Designing an antibody against a Slashvirus phage protein

The target is a phage protein from Slashvirus, or possibly one domain of it: MRMINMKTIIDTIKEETKTFIAVNGHKPDTVALGAIQRQAIKEYLKTCTFTSDKMLESNVICGLKIVEAITPDQVSVYKELW

The starting antibody Fv, with heavy (H:) and light (L:) chains each numbered sequentially: VH: EVKLHQSGAELVNPGASVKISCKAPGYTSTDFKMEWVKQRPGHGLEWIGEIYLKNGNTNYNEKFKDKATFTADTSSNTAYMQLSSLTSDDSAVYYCAKSPESYWGQGTTVTVSS VL: DIELTQSPSSMYASLGERVTITCKASQDVFNFLNWFQQKPGKSPKTLIYHARLLDDGVPSRFSGSGSGQDYSLIISSLEFEDMGIYYCLQPFDGPATFGGGTKLELK

Structure prediction before any mutation:
């Protein structure tokens, strides 16, 4: 199983968010994450100290709603309409 | 509310060892971690480390890796922390806490005589 | 190690008052910040996970806010049972670390 660490995922999301804001003039609300990133987040939350069931079931990272991306290593931010 | 039960207070001599137990009564799963925390007046709270009861895997704070040793008895859902080579700096209240759901034990006071 | 600095170290407040306690991290903890309460003579009790998620059974007058390095615990209307010491905790990176605590006393 190939693992990418949580800090790398967060840094990628922050960079994509920064680019999104620069291009669009407003913040995103959603991040599409590939299976690699979603698995890495799940593994991190299982090993994180002082966890809760609510944290383990969270569908938010960096203030963005997580949606599933088809491409296994995708990290893309956007704003959902309406 | 689930509560963890810790072993009683210890008064010990310098250089000795002590073993603190922490039991999760009424909880039948071993799929949880037991966290260990040290509390001293004036030094706040310090995370010592954790043990995953299901497989015995441990993770220690580097500060405590030569001081604390964790073990577990999965048949009784009991975690143990042994503190070795005790000095006055080890005098503290020690807590266990279950993760997930962060239920805390009542604390065990260890007093190392000077 | 990530340092957590709580403010104030102690305070007095009146029943019904809004209370705010802050926790500043030495680096971004990405909302991985928990709050817990320790009443006198009692074991700790977790209030909030992940900056904002109330634990089951915690009264709704408790809330959490913040992001990045700056986090707050808010009690909207102080009750007598809320006296004690409040701690923040980051489980994000390195060893888990705790704030120095904030003692809350009734005026």
């Amino acid at each position: 199983m190939r693992m990418i660490n949580m800090k790398t995922i967060i840094d990628t999301i922050k960079e994509e968010t920064k680019t999104f804001i620069a291009v669009n003039g407003h913040k995103p609300d959603t991040v599409a994450l590939g299976a690699i990133q979603r698995q890495a987040i799940k593994e991190y939350l299982k090993t994180c100290t002082f966890t809760s069931d609510k944290m383990l079931e969270s569908n938010v990272i960096c203030g963005l709603k997580i949606v599933e991306a088809i491409t296994p290593d995708q990290v893309s931010v956007y704003k959902e309409l309406w | 509310e689930v509560k963890l039960h810790q072993s009683g207070a210890e008064l010990v001599n310098p250089g000795a060892s002590v073993k603190i137990s922490c039991k999760a009564p009424g909880y039948t799963s071993t799929d949880f971690k037991m966290e260990w925390v040290k509390q001293r007046p004036g030094h706040g709270l310090e995370w010592i480390g954790e043990i995953y009861l299901k497989n015995g895997n441990t993770n220690y704070n580097e500060k405590f890796k030569d001081k604390a040793t964790f073990t577990a008895d999965t048949s009784s859902n009991t975690a143990y922390m042994q503190l070795s080579s005790l000095t006055s700096d080890d005098s503290a209240v020690y807590y266990c806490a279950k993760s997930p759901e962060s239920y805390w034990g009542q604390g065990t006071t260890v007093t190392v005589s000077s | 190690d990530i340092e957590l600095t709580q403010s104030p170290s102690s305070m007095y407040a009146s029943l019904g008052e809004r209370v705010t306690i802050t926790c500043k991290a030495s680096q971004d903890v990405f909302n991985f910040l928990n709050w817990f309460q320790q009443k006198p003579g009692k074991s700790p009790k977790t209030l909030i996970y992940h900056a904002r998620l109330l634990d089951d059974g915690v009264p709704s007058r408790f809330s959490g806010s913040g992001s990045g390095q700056d986090y707050s615990l808010i009690i909207s209307s102080l009750e007598f049972e809320d006296m004690g010491i409040y701690y923040c905790l980051q489980p994000f990176d390195g060893p888990a670390t705790f704030g120095g605590g904030t003692k809350l006393e009734l005026k």

Every structure and outcome here comes from computation, and none from an experiment.

The first step, L:Phe30→Tyr, is predicted to be harmless. The ring in CDR-L1 still lies against target Ile10 and Lys14, and now also reaches Lys7 and hydrogen-bonds to Asp11. The extra bond brings no clear gain, so the starting design remains the template, the best design so far on which each step builds.

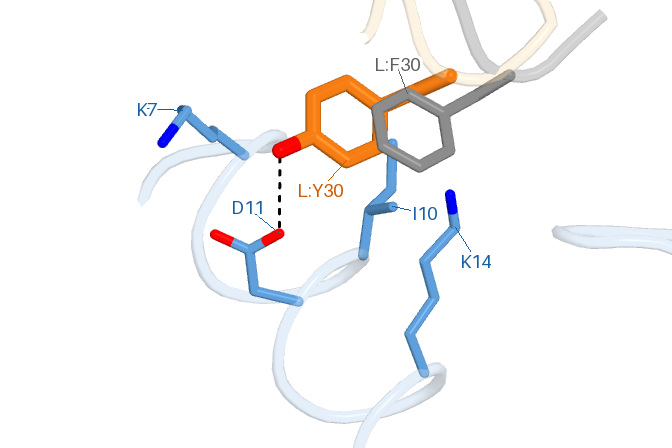
L:Phe30→Tyr beside target Lys7, Ile10, Asp11 and Lys14, with the old side chain gray, the new one orange and the target's residues blue. Only one of the repeated predictions is pictured each time, with dashes for its possible hydrogen bonds; a bond that most other predictions lack is treated as absent in the text.

L:Leu53→Ile + L:Leu54→Ile comes out level in the prediction and is not kept. In CDR-L2, L:Ile53 covers target Lys54 and Met55 as leucine did. Position 54 bonds to target Lys54 through its backbone, which isoleucine supplies equally well.

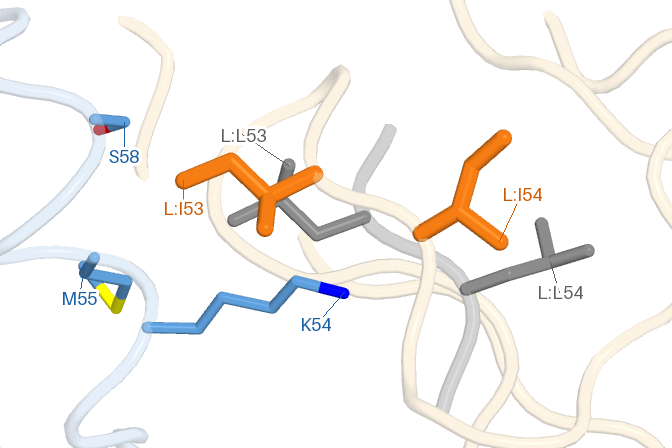
L:Leu53→Ile + L:Leu54→Ile near target Lys54, Met55 and Ser58.

With L:Phe30→Leu + L:Leu54→Tyr, predicted binding is about the same, and the template stays. The smaller L:Leu30 holds on to target Ile10 but lets go of Lys14. L:Tyr54 preserves the backbone bond to target Lys54, again suggesting that this side chain matters little.

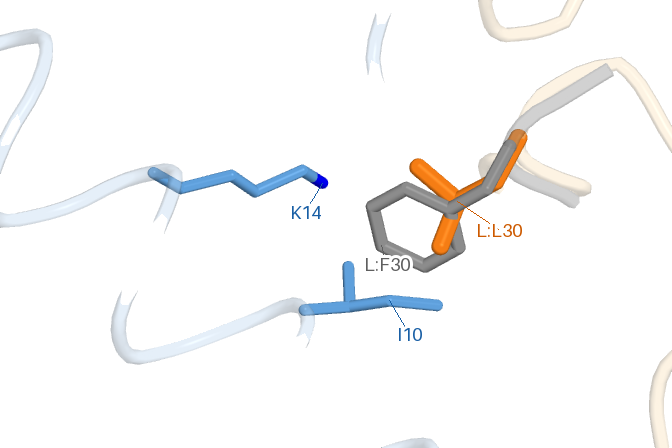
L:Phe30→Leu with target Ile10 and Lys14.

H:Glu50→Leu + L:Phe32→Ser is predicted to be harmful and is dropped. The complex can no longer be modelled with confidence, so the new contacts are unknown. In the template, H:Glu50 of CDR-H2 only grazes target Thr47 and Thr49, while L:Phe32 of CDR-L1 nestles among Met6, Tyr44, Leu45 and Met55. Taking a ring out of that hydrophobic patch is a plausible cause, but either substitution could contribute.

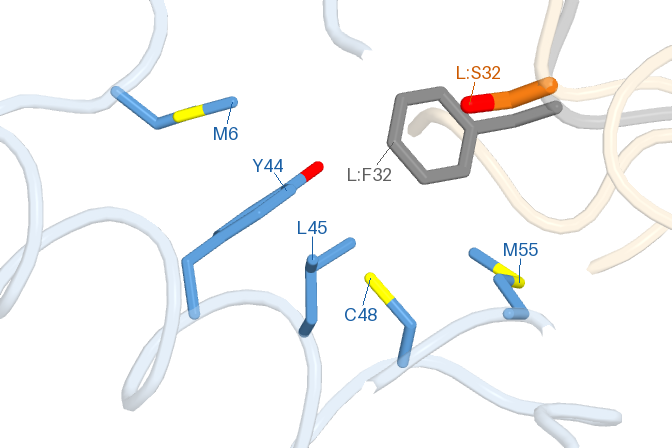
L:Phe32→Ser among target Met6, Tyr44, Leu45, Cys48 and Met55.

The calculation is indifferent to H:Ser102→Asp + L:Asp56→Glu, and neither is retained. In CDR-H3, H:Asp102 makes fuller contact with target Phe50 than serine did. L:Glu56 keeps its negative charge but loses the salt bridge to target Lys54, so that bridge may be dispensable.

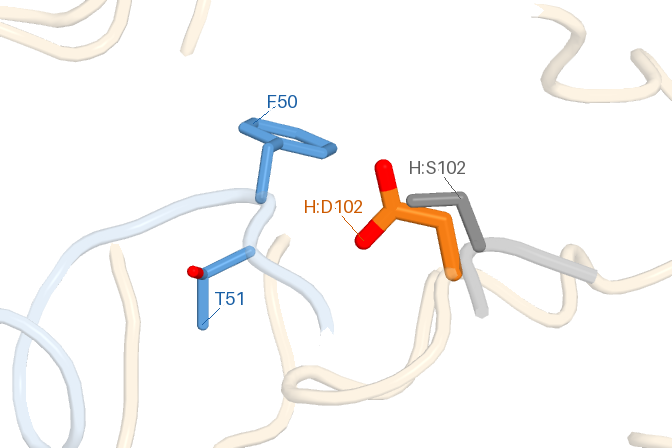
H:Ser102→Asp next to target Phe50 and Thr51.

L:Tyr49→Leu + L:Leu89→Phe is expected neither to help nor to hurt, leaving the template as it is. The framework tyrosine lay across target Thr51, Ser52 and Met55, whereas leucine only skims Phe50 and Ser52. In CDR-L3, L:Phe89 adds target Thr49 to its contact with Phe50. Around that target ring, H:Ala97 and H:Ser102 come into contact as H:Trp47 drops away, so gains and losses may cancel.

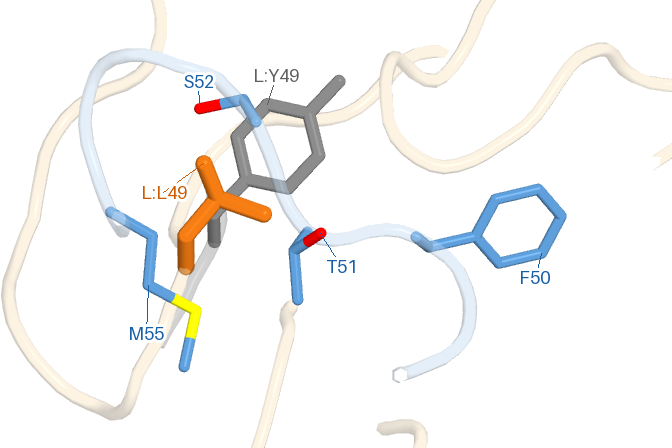
L:Tyr49→Leu with target Phe50, Thr51, Ser52 and Met55.

L:Phe30→Tyr + L:Phe92→Tyr also ties with the template in the prediction and is set aside. This time L:Tyr30 sits against target Lys14 and Cys62, away from Ile10. In CDR-L3, L:Tyr92 keeps target Ile10 but gives up both its contact with Tyr44 and its backbone bond to it. This edge of the interface seems to tolerate rearrangement.

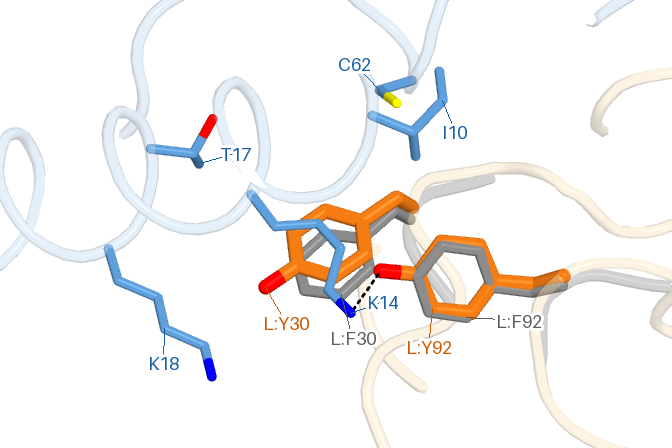
L:Phe30→Tyr + L:Phe92→Tyr near target Ile10, Lys14 and Cys62, with the old binder laid onto the new pose.

L:Phe92→Trp + L:Asp93→Glu is predicted to be harmless, with no gain to carry forward. Tryptophan keeps the contacts with target Ile10 and Tyr44, including the backbone bond, and extends to Met6. Neither acid at position 93 engages the target consistently.

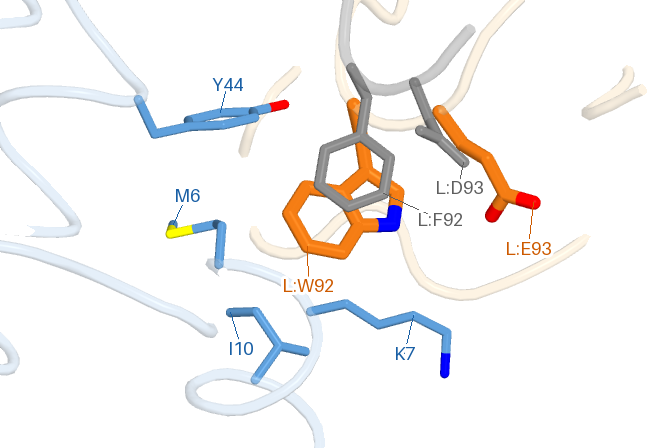
L:Phe92→Trp + L:Asp93→Glu by target Met6, Lys7, Ile10 and Tyr44.

For H:Pro100→Ser + L:Asn34→Gly, the prediction is again essentially unchanged, and the template stands. Proline in CDR-H3 rested against target Thr51 and Ser52, while serine makes a backbone-to-backbone bond with Asp53. Glycine in CDR-L1 forfeits asparagine's bond to the target Phe50 backbone. New light-chain contacts with target Cys62 and Gly63 may compensate.

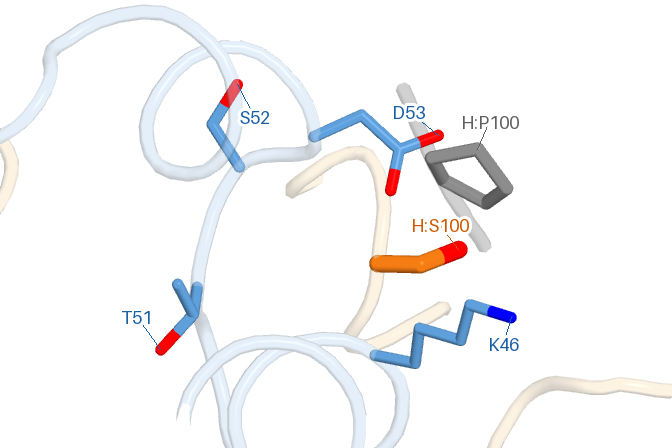
H:Pro100→Ser near target Lys46, Thr51, Ser52 and Asp53.

H:Glu35→Leu + L:Tyr49→Leu makes little predicted difference and is not adopted. In CDR-H1, leucine meets target Thr49 and Phe50 just as glutamate did, so the charge appears unnecessary there. L:Leu49 keeps target Ser52 but loses Thr51 and Met55, at no evident net cost.

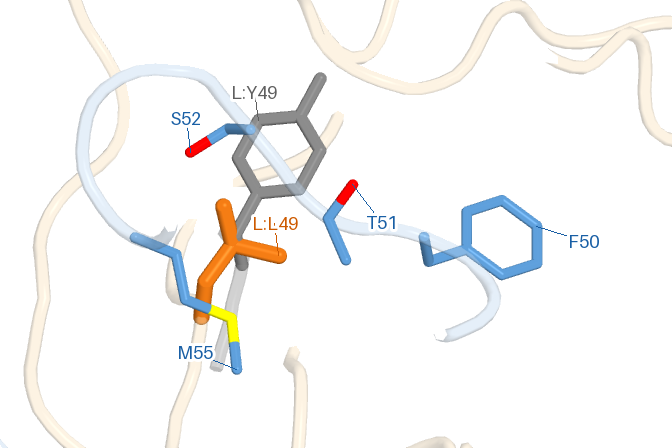
L:Tyr49→Leu alongside target Phe50, Thr51, Ser52 and Met55.

L:Pro91→Asn is predicted to boost binding and becomes the template. Proline in CDR-L3 leaned on target Cys48 and Thr49 but could not donate a hydrogen bond. Asparagine stays against Thr49 and bonds to its backbone, probably satisfying a polar group in the target's loop. Target Phe50 also trades contact with H:Trp47 for H:Val37 and H:Ala97. As the only substitution, L:Asn91 can take the credit.

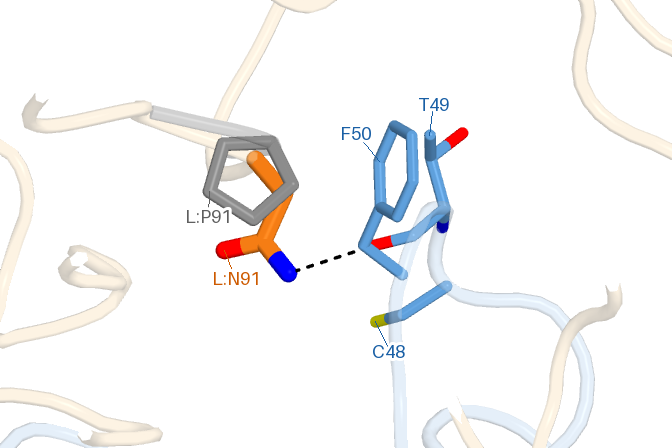
L:Pro91→Asn at target Cys48, Thr49 and Phe50, with the old binder laid onto the new pose.

H:Glu101→Gly + L:Phe30→Tyr comes out ahead in the prediction, and both are carried forward. H:Glu101 in CDR-H3 pressed against target Asp53, placing like charges together. Glycine removes that charge while keeping the backbone-to-backbone bond with target Thr51. L:Tyr30 touches target Lys14 and Cys62, as phenylalanine did in this template. Relief of repulsion is the likelier explanation, though the pairing leaves it unproven.

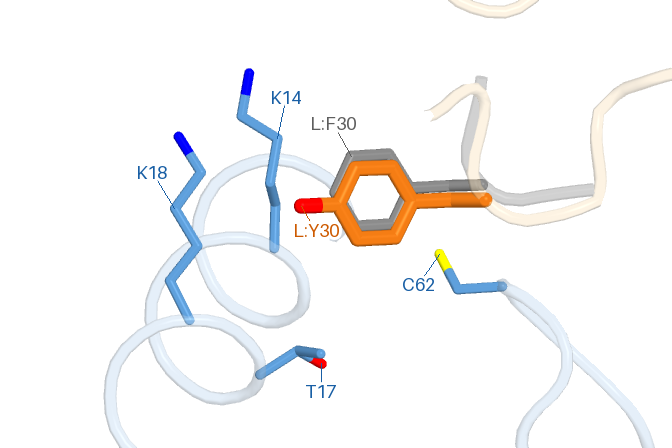
L:Phe30→Tyr with target Lys14, Thr17, Lys18 and Cys62.

H:Glu50→Gln is disfavored by the calculation and discarded. By now H:Glu50 hydrogen-bonds to target Thr49, whereas glutamine only brushes Thr47 and Thr49. H:Lys33 also loses its bond to the target Cys48 backbone. Since the side chains are similar in size, the carboxylate, a stronger hydrogen-bond acceptor, seems to be what counts.

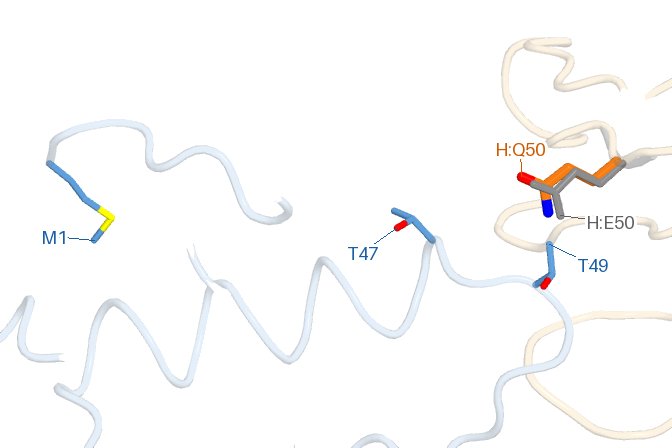
H:Glu50→Gln near target Met1, Thr47 and Thr49.

H:Gly101→Tyr + L:Leu53→Phe is predicted to diminish binding sharply, so the template is retained. H:Tyr101 keeps the backbone bond to target Thr51 but brings bulk back against Asp53, and L:Phe53 shifts from target Met55 to Val60. H:Glu50 loses its bond to target Thr49, and H:Ser99 its bond to the Phe50 backbone. Either ring may be unsettling the grip on this loop.

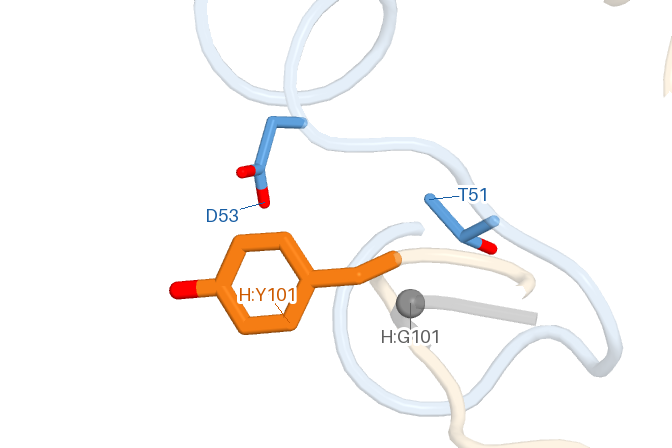
H:Gly101→Tyr beside target Thr51 and Asp53.

H:Ser99→Thr + L:Asn34→Tyr is strongly favored by the calculation and becomes the template. In CDR-H3, threonine keeps serine's bond to the target Phe50 backbone, though not the one to Thr51. The longer L:Tyr34 bonds to the backbone of target Ser52 instead of Phe50. H:Trp47 returns to target Phe50 and H:Tyr103 gains a bond to Asp53, while H:Lys33 and H:Glu35 lose bonds to the target backbone at Cys48 and Phe50. The loop may be better seated overall, but the gain belongs to the pair.

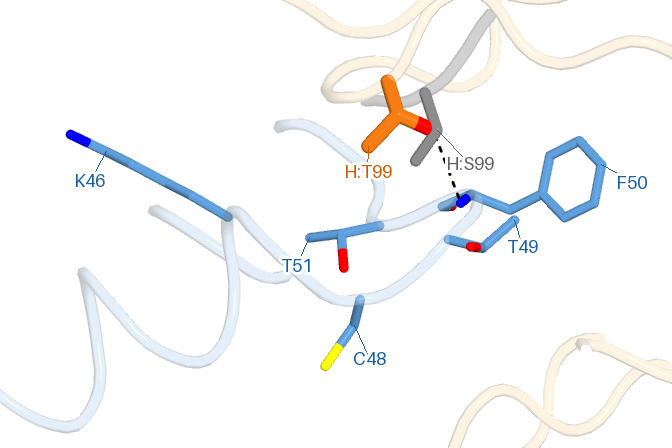
H:Ser99→Thr with target Lys46, Cys48, Thr49, Phe50 and Thr51.

H:Thr99→Val + L:Asp55→Arg is expected to hurt badly and is not kept. Valine has threonine's shape without its hydroxyl, so it touches target Phe50 but cannot make the same bond to its backbone. In CDR-L2, aspartate was in marginal contact with target Lys54, and arginine finds no lasting partner. The binder shifts, and H:Val37 loses target Phe50. The missing hydroxyl or the reversed charge could be responsible.

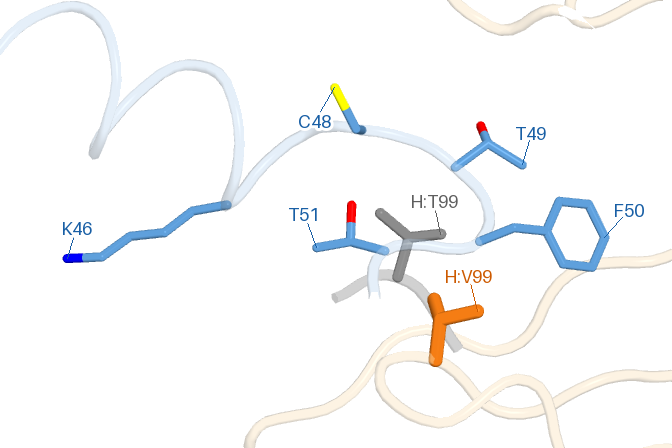
H:Thr99→Val near target Lys46, Cys48, Thr49, Phe50 and Thr51.

H:Thr99→Tyr + L:Asn91→Phe falls far behind in the prediction and is dropped. H:Tyr99 lies against target Phe50 and Ser52, and L:Phe91 against Cys48, Thr49 and Met55, but both give up their bonds to the target backbone. H:Glu50 loses its bond to target Thr49, and H:Val37 and H:Ala97 leave Phe50. Although H:Lys33 and H:Glu35 regain their bonds, large rings appear to be poor replacements for these small polar side chains.

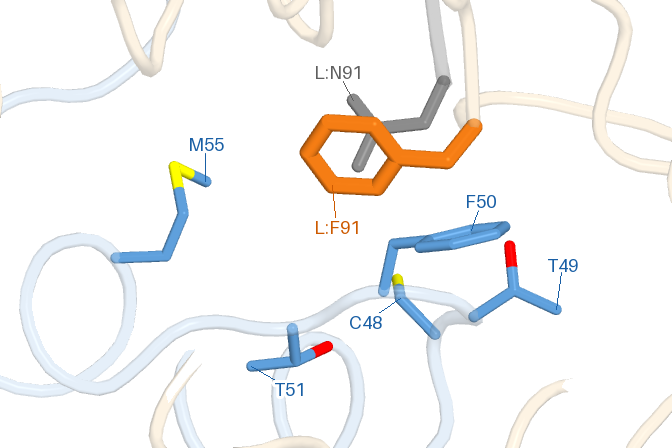
L:Asn91→Phe among target Cys48, Thr49, Phe50, Thr51 and Met55.

The best design combines H:Ser99→Thr + H:Glu101→Gly + L:Phe30→Tyr + L:Asn34→Tyr + L:Pro91→Asn. It comes out far ahead of the start in the prediction, with a confidently modelled interface.

Its sequence is: VH: EVKLHQSGAELVNPGASVKISCKAPGYTSTDFKMEWVKQRPGHGLEWIGEIYLKNGNTNYNEKFKDKATFTADTSSNTAYMQLSSLTSDDSAVYYCAKTPGSYWGQGTTVTVSS VL: DIELTQSPSSMYASLGERVTITCKASQDVYNFLYWFQQKPGKSPKTLIYHARLLDDGVPSRFSGSGSGQDYSLIISSLEFEDMGIYYCLQNFDGPATFGGGTKLELK

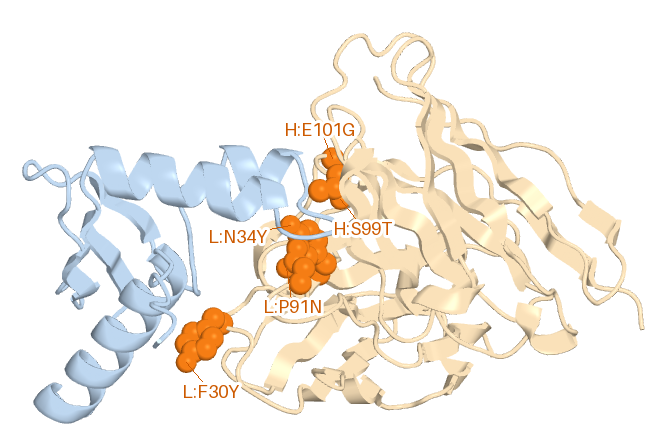
The whole final complex, with the target pale blue, the binder pale orange and the side chains that differ from the start as orange spheres.

The predictions favor a binder that encloses target Phe50 and hydrogen-bonds to the loop around it. H:Val37, H:Trp47, H:Ala97, H:Trp104, L:Leu89, L:Ala96 and L:Phe98 give that ring a hydrophobic pocket. Along the target backbone, the favored partners are L:Asn91 for Thr49, a small hydroxyl-bearing residue such as H:Thr99 for Phe50, H:Gly101 for Thr51 and L:Tyr34 for Ser52. H:Glu50 is best left as an acid bonding to target Thr49, and L:Phe32 as a ring against the patch around target Tyr44 and Leu45. Light-chain positions 30, 49, 54 and 92 appear more forgiving.

The calculations argue against neutralizing H:Glu50. With less certainty, because those substitutions came in pairs, they also argue against placing an acid or a bulky ring at heavy-chain position 101 beside target Asp53, and against trading the hydrogen bonds of H:Thr99 and L:Asn91 for hydrophobic contact.